# Designing a minibinder for a Pseudomonas DUF4304 domain-containing protein

Target sequence: MNKESPKKIFQRTATNLGFIGRDTTFFMKCGDNYLICNLQKASGSRSFYINGGISYIGLLSHEDLEQSPVSAYGNQTTRFPIHVDFRAENIPNTPINQAKIDEATSNQDTSAIEKIISIALESMINFTCNHGSREEIRRLKQAKIFPAIINRQV

Starting minibinder: MTLEELLADPELRARYEELKQYEIDEETEELAVSRLLPADDSDDAERIAEALRIIVRAVRAAQ

The predicted pose of the binder on its target:
Amino acid sequence: MNKESPKKIFQRTATNLGFIGRDTTFFMKCGDNYLICNLQKASGSRSFYINGGISYIGLLSHEDLEQSPVSAYGNQTTRFPIHVDFRAENIPNTPINQAKIDEATSNQDTSAIEKIISIALESMINFTCNHGSREEIRRLKQAKIFPAIINRQV
Amino acid sequence: MTLEELLADPELRARYEELKQYEIDEETEELAVSRLLPADDSDDAERIAEALRIIVRAVRAAQ
């Protein structure tokens, strides 16, 4: 019997938490903002990254809004904009990190992988919904406690 | 490869222009590189990542 893959665990966990999406990119609304989450395979390994994105609806054009947020992490030239791009491990005070992900995947520890993904996605929801305003994101970046790629419009 | 040679590829050019809209610093360079990587495994992943670092560093230098 094959163990459930990190991709399938991610899809199930995201769906159970209320995200909508497909493949490895899912999204939800937090107030006037989108939270977008993505599972990214680490090249040449069984490990992965958990990416997060905040998109501020007030900064999106009409054309942007015609796209689905699931395109945000695609390879296509035109895709849904992300204004704040970060890794789940970089959320302030998060108990997860890449070393824990790498260990769990190296051991094929499905239970540990599921716990890590659940914590990561729950942390993203809490962070985005409670601290995801443009003003708060700028404050956290200036304080150097939230490494993230931030669009100049923020 | 040089930045000019890399930007001859229209897809890499589009990614370069997109990244210029963002604030990237030393602690987020690898996140920015990761954003440009192909979706799936490549035999040349390390070589591709090094080329993409050239693009990311050029974006930072222009900031």

Nothing here was measured: every structure and outcome is a computed prediction.

## The loops flanking binder helix 3

Problem: Round 1 makes E27D/L37N in the starting design, our first template. What happens?

Solution: Predicted binding is about the same, so the template stays. E27 packs against target P147, which the shorter D27 only grazes. Position 37 merely brushes the target as either residue.

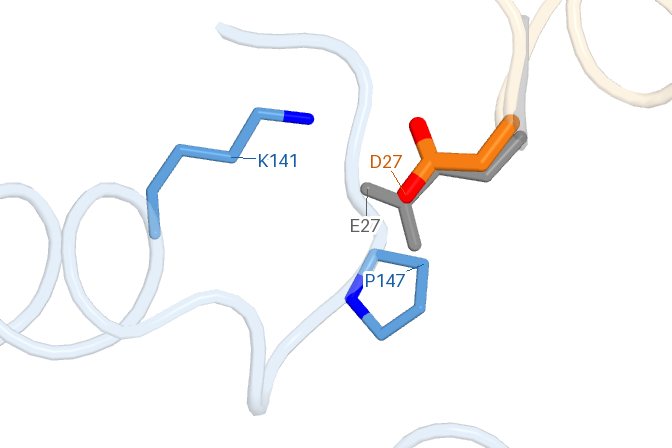
E27D beside target K141 and P147, with the old side chain gray, the new one orange and target residues blue. In every panel, a dashed line is a polar contact in that particular model; the description keeps to bonds found in a majority of the models.

Problem: How does Q21K/A32V/L37M/A39G fare in round 2?

Solution: Predicted binding is stronger, and this becomes the template. In helix 3, the larger V32 packs on target I149, which alanine hardly reached. The backbones of binder R35 and M37 gain hydrogen bonds to target Q40, and G39 gains one to target K41. K21 keeps the backbone bond to target R152. These gains plausibly outweigh lost contacts with target N75 and I82, though no single change can take the credit.

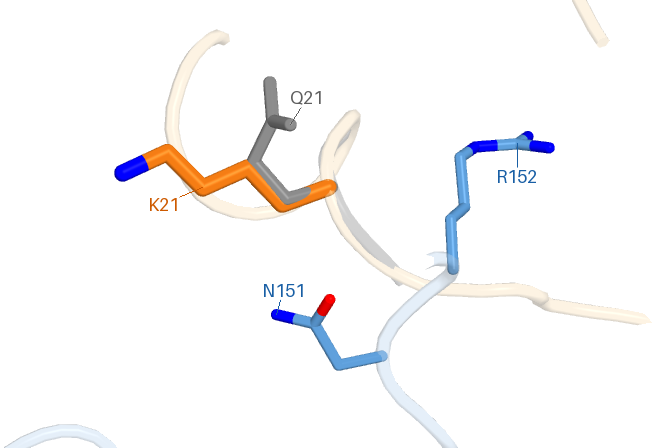
Q21K with target N151 and R152.

## Around target I150 to R152

Problem: What does E18Y/E23Q do in round 3?

Solution: The score shows no real difference, and the template stands. Position 18, in helix 2, still only skims target R79. Loop residue Q23 keeps its backbone pairing with target I150 and adds a hydrogen bond to the backbone of target N151, without evident benefit.

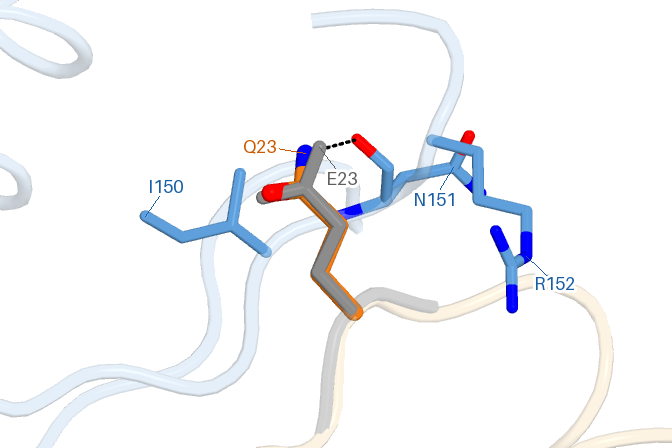
E23Q with target I150, N151 and R152.

Problem: Round 4 tries E18Y/K21L/E23H/A45K. Where does it land?

Solution: It is level with the template in predicted binding and is not kept. Positions 21 and 23 still bond to target R152 and I150 backbone to backbone, which probably explains their tolerance. New packing by K45, in helix 4, on target S43 and G44 brings no net gain.

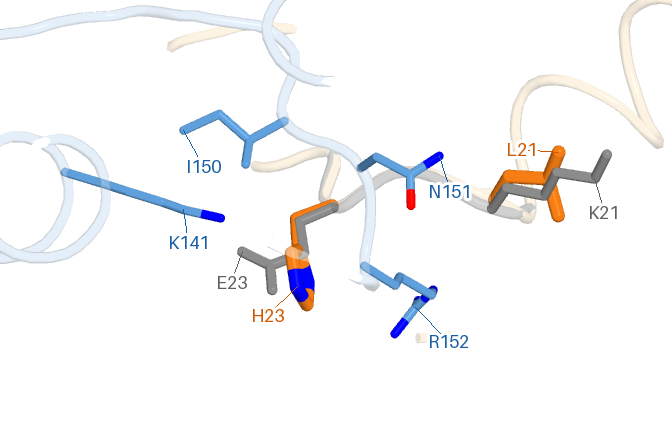
E23H/K21L with target K141 and I150 to R152.

Problem: What follows from Y22L/D41W in round 5?

Solution: Predicted binding is far weaker, so the template remains. Y22 hydrogen-bonds to the backbone of target I82 and packs on target I149 to N151. Leucine, lacking a hydroxyl, loses that bond and the I150 contact. W41 gives up a salt bridge to target K41 and a bond to target G44, and the backbone bonds of binder residues 35, 37 and 39 disappear. Either change could be responsible.

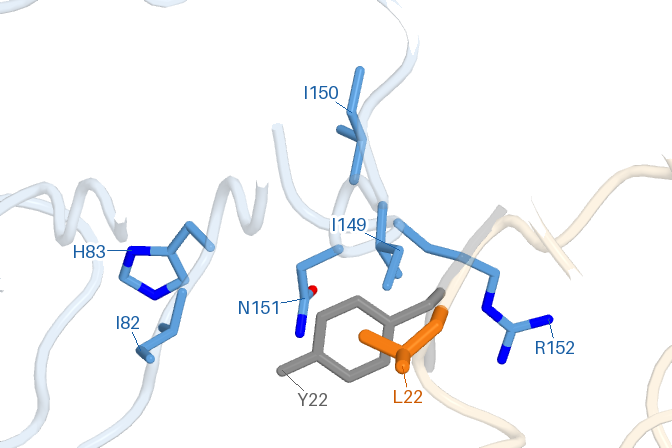
Y22L among target I82, H83 and I149 to R152.

## Binder helix 3

Problem: How does round 6, L3V/E18Q/V32P/S34T, compare?

Solution: It is far inferior by the score and is dropped. The binder shifts on the target. S34 bonded to target Q40 and R87, whereas T34 barely reaches Q40, and binder L31 loses its packing on target R87 and I149. P32 still touches I149, but proline lacks a backbone NH and may distort the helix. Positions 3 and 18 make little or no contact.

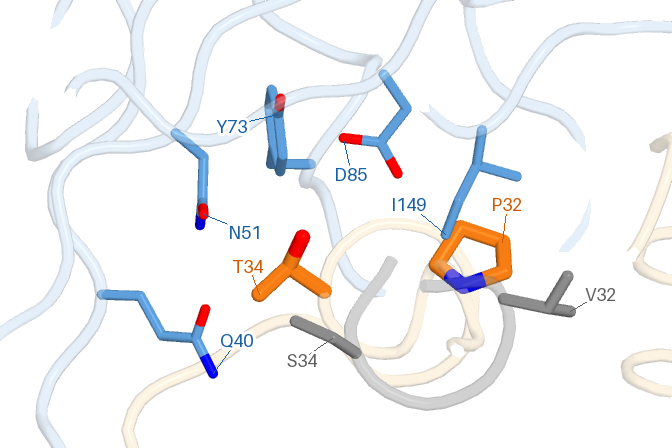
S34T/V32P near target Q40, D85 and I149, with the old binder laid onto the new pose.

Problem: What is the effect of L31W/R35K in round 7?

Solution: The pair is rejected, with much weaker predicted binding. Bulky W31 gains target F86 and P147 but leaves target R87. K35 keeps the salt bridge to target D85 and adds hydrogen bonds, yet loses target Y73 and puts its positive charge near R87. Binder M37 also loses its bond to target Q40. The new contacts apparently cannot replace the original fit.

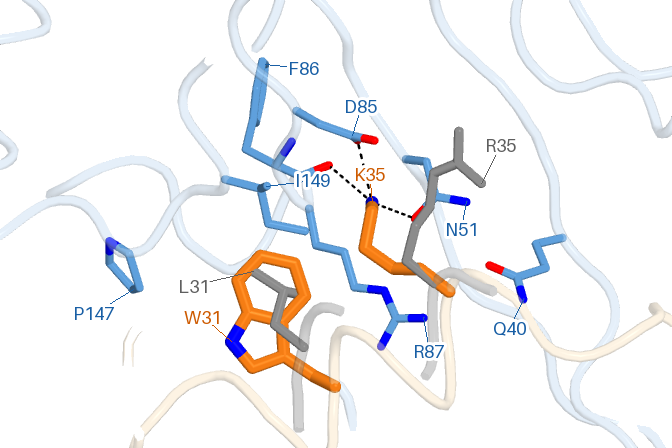
R35K/L31W with target residues including D85, F86, R87 and I149.

## Charges along the interface

Problem: Round 8 combines E18Y/K21E. Does the prediction move?

Solution: Hardly, and the template is retained. Y18 stays marginal beside target R79. Reversing the charge at 21 preserves the bond to target R152, as expected for a backbone contact.

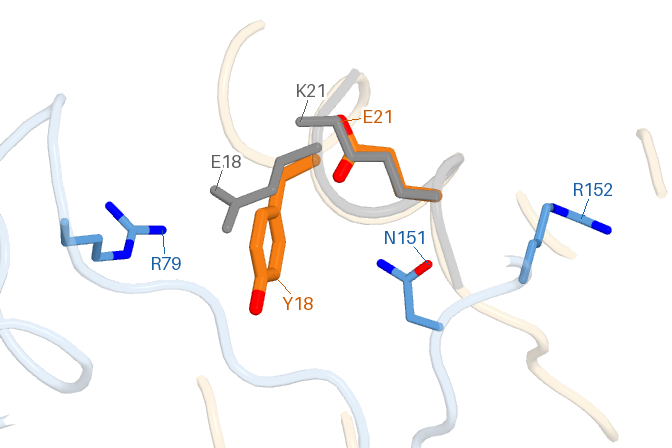
K21E/E18Y with target R79, N151 and R152.

Problem: What comes of D25L/D41L in round 9?

Solution: Predicted binding is essentially unchanged, as is the template. Neither leucine holds a steady contact, so the loop salt bridges to target K141 and K41 vanish. Binder E23 takes over the bridge to K141, perhaps compensating. Losing D41 is evidently tolerable here, which points to Y22L or tryptophan's bulk as the problem in round 5.

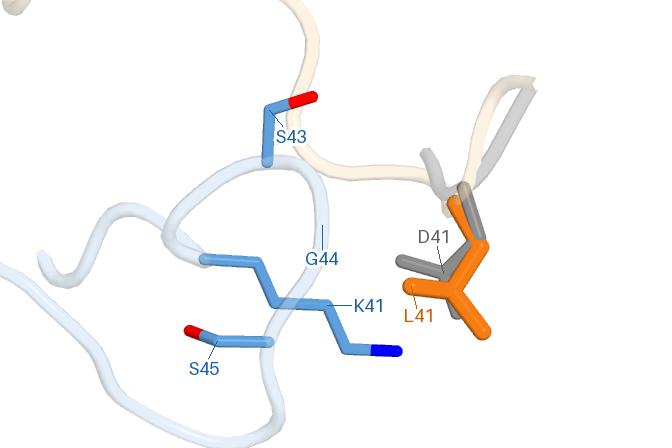
D41L beside target K41 and S43 to S45.

## Around target Q40 and R152

Problem: How does E18W/G39Q perform in round 10?

Solution: Predicted binding is weaker, and the template holds. W18 barely meets target R79. Q39 packs on target Q40 but loses glycine's backbone bond to target K41, while binder R35 and M37 lose theirs to Q40. The loop may need glycine's small size and flexibility to lie against this strand.

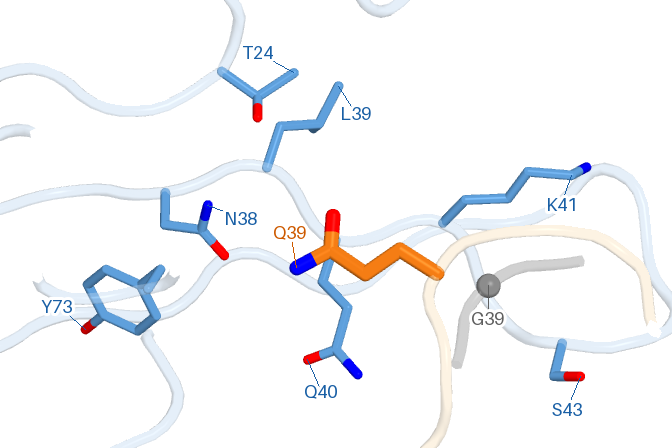
G39Q with target residues including Q40, K41 and S43.

Problem: Round 11 introduces R15N/K21R/E27K/Q63H. What is the result?

Solution: By the score it is far inferior, and it is discarded. N15 removes a like charge near target R79, R21 keeps its backbone bond, and terminal H63 adds a bond to target R152. K27 loses a faint contact with target K144, which might repel it. The backbone bonds to target Q40 and K41 from binder residues 35, 37 and 39 disappear, though the changed residues' contacts do not explain why.

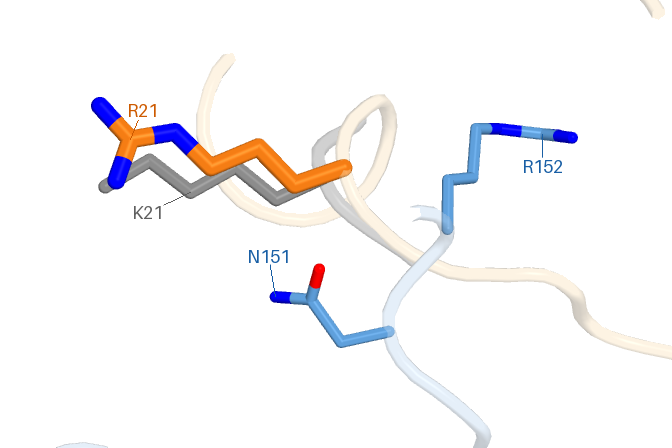
K21R with target N151 and R152.

Problem: And K21E/E27D/G39E/Q63N in round 12?

Solution: This design is inferior by the score and is set aside. E21 and D27 keep similar contacts, and both appeared in neutral rounds. N63 adds a bond to target R152. E39 is the likelier culprit: as with Q39, the bond to target K41 goes, along with those from binder R35 and M37 to target Q40.

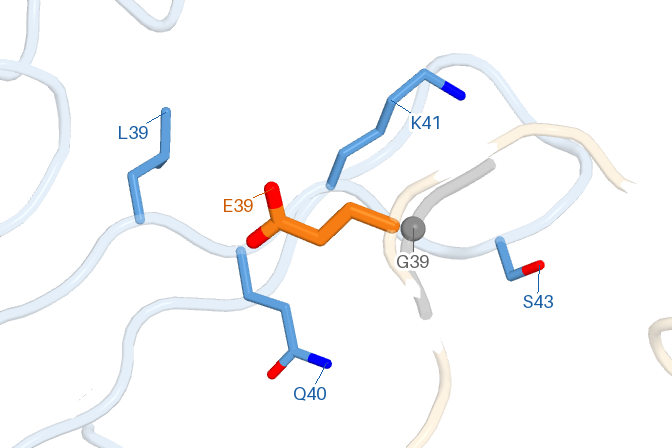
G39E beside target L39, Q40, K41 and S43.

Problem: What does E27S/P38V bring in round 13?

Solution: Predicted binding is far weaker, leaving the template in place. S27 has no steady contact, and binder D25 loses its bridge to target K141. V38 packs on target Q40, but binder R35 and M37 stop bonding to it. Proline's rigid ring may have held the loop in shape.

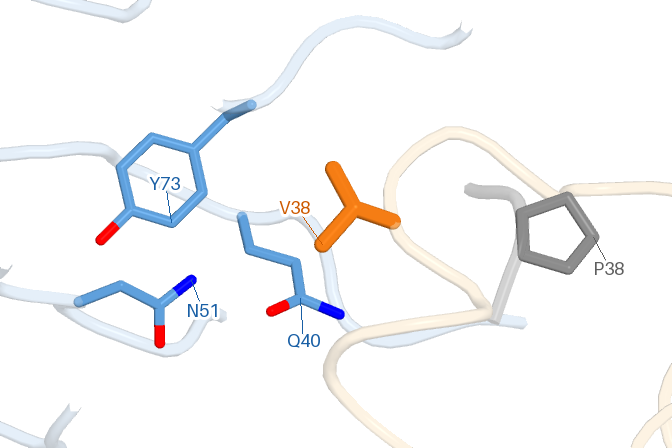
P38V near target Q40, N51 and Y73, with the old binder laid onto the new pose.

## Around target P147 to N151

Problem: Round 14 tests R15M/K20N/Y22K/M37Q. How does it rank?

Solution: With weaker predicted binding, it is not adopted. M15 makes no steady contact, and N20 keeps the backbone bond to target R152. K22 bonds to target I82 and N151 but packs only on I149, suggesting that tyrosine's broad ring matters too. Q37 loses the bond to target Q40, another possible cost.

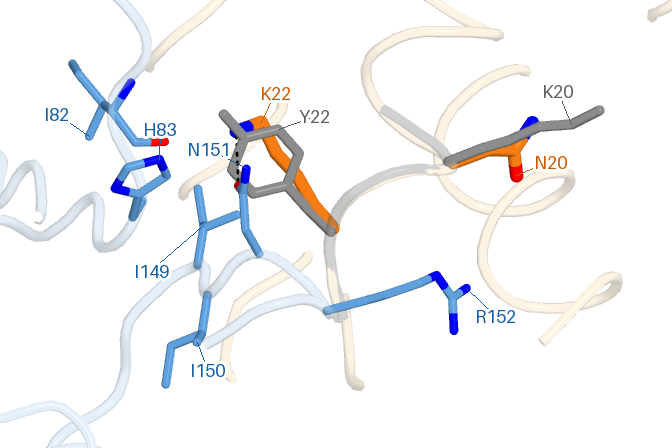
Y22K/K20N with target I82, H83 and I149 to R152.

Problem: What happens with E27A/L31M/D41E/Q63M in round 15?

Solution: The design is inferior by the score, so the template continues. M31 trades target A148 for F86, and E41 loses the bridge to target K41. Binder R35 gains side-chain bonds but loses its backbone bond to target Q40 and its packing on target D85. A27 makes no steady contact, while M63 still packs on target R152. The blame cannot be assigned to one change.

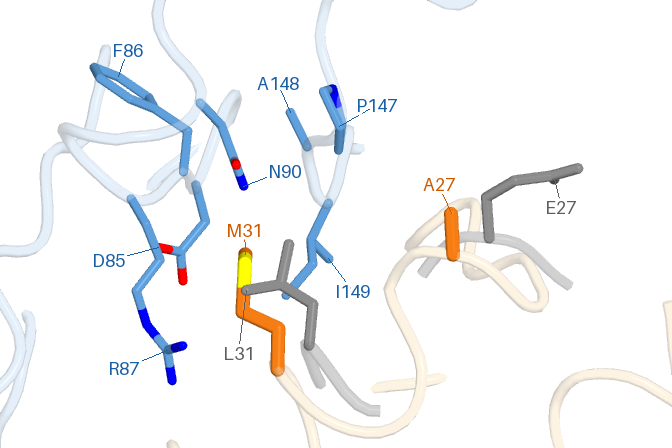
L31M/E27A with target residues including F86, R87 and P147 to I149.

Problem: What does E11W/T28I do in round 16?

Solution: Predicted binding is stronger, and both changes are kept. In the loop before helix 3, T28 packed only on target P147, whereas I28 covers P147, A148 and I149. A larger nonpolar side chain suits this hydrophobic patch and is the likely cause. W11, in helix 2, makes no steady contact, though it was not tested separately. Binder G39 loses its bond to target K41.

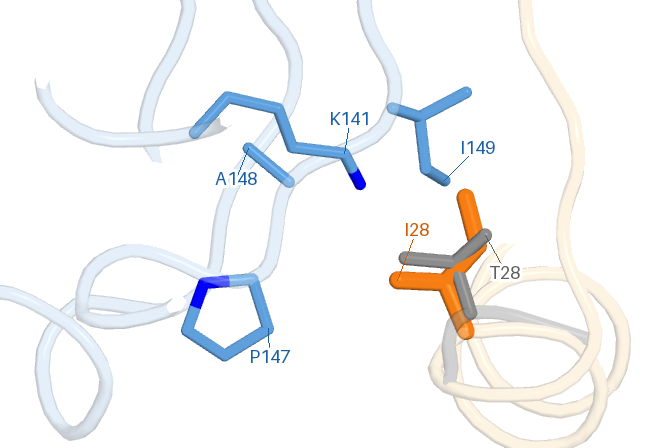
T28I with target K141 and P147 to I149.

## What this target wants

The best design carries E11W/Q21K/T28I/A32V/L37M/A39G. It has a confidently modelled interface and far stronger predicted binding than the start.

Final sequence: MTLEELLADPWLRARYEELKKYEIDEEIEELVVSRLMPGDDSDDAERIAEALRIIVRAVRAAQ

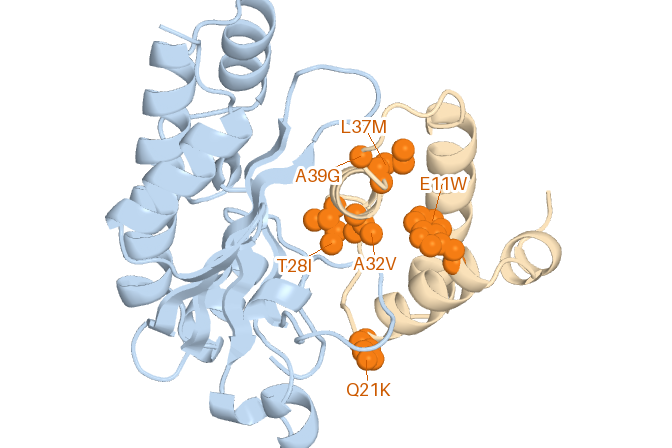
The final complex, with the target pale blue, the binder pale orange and side chains that differ from the start as orange spheres.

The predictions favor medium-sized hydrophobic side chains at binder positions 28, 31 and 32, covering target P147 to I149. They favor tyrosine at 22, packing on target I149 to N151 and bonding to I82, along with S34 facing target R87 and R35 paired with target D85.

Backbone hydrogen bonds carry much of the rest. Binder positions 21 and 23 pair with target R152 and I150 and accept varied side chains. Positions 34, 35 and 37 bond to target Q40, and most designs with weaker predicted binding lose at least one of these bonds. P38 and G39 appear to support that arrangement, whereas the salt bridges from D25 and D41 seem less essential.

Judging from these combined changes, the predictions argue against proline within helix 3, tryptophan at 31, long side chains at 39, and replacing Y22 or P38.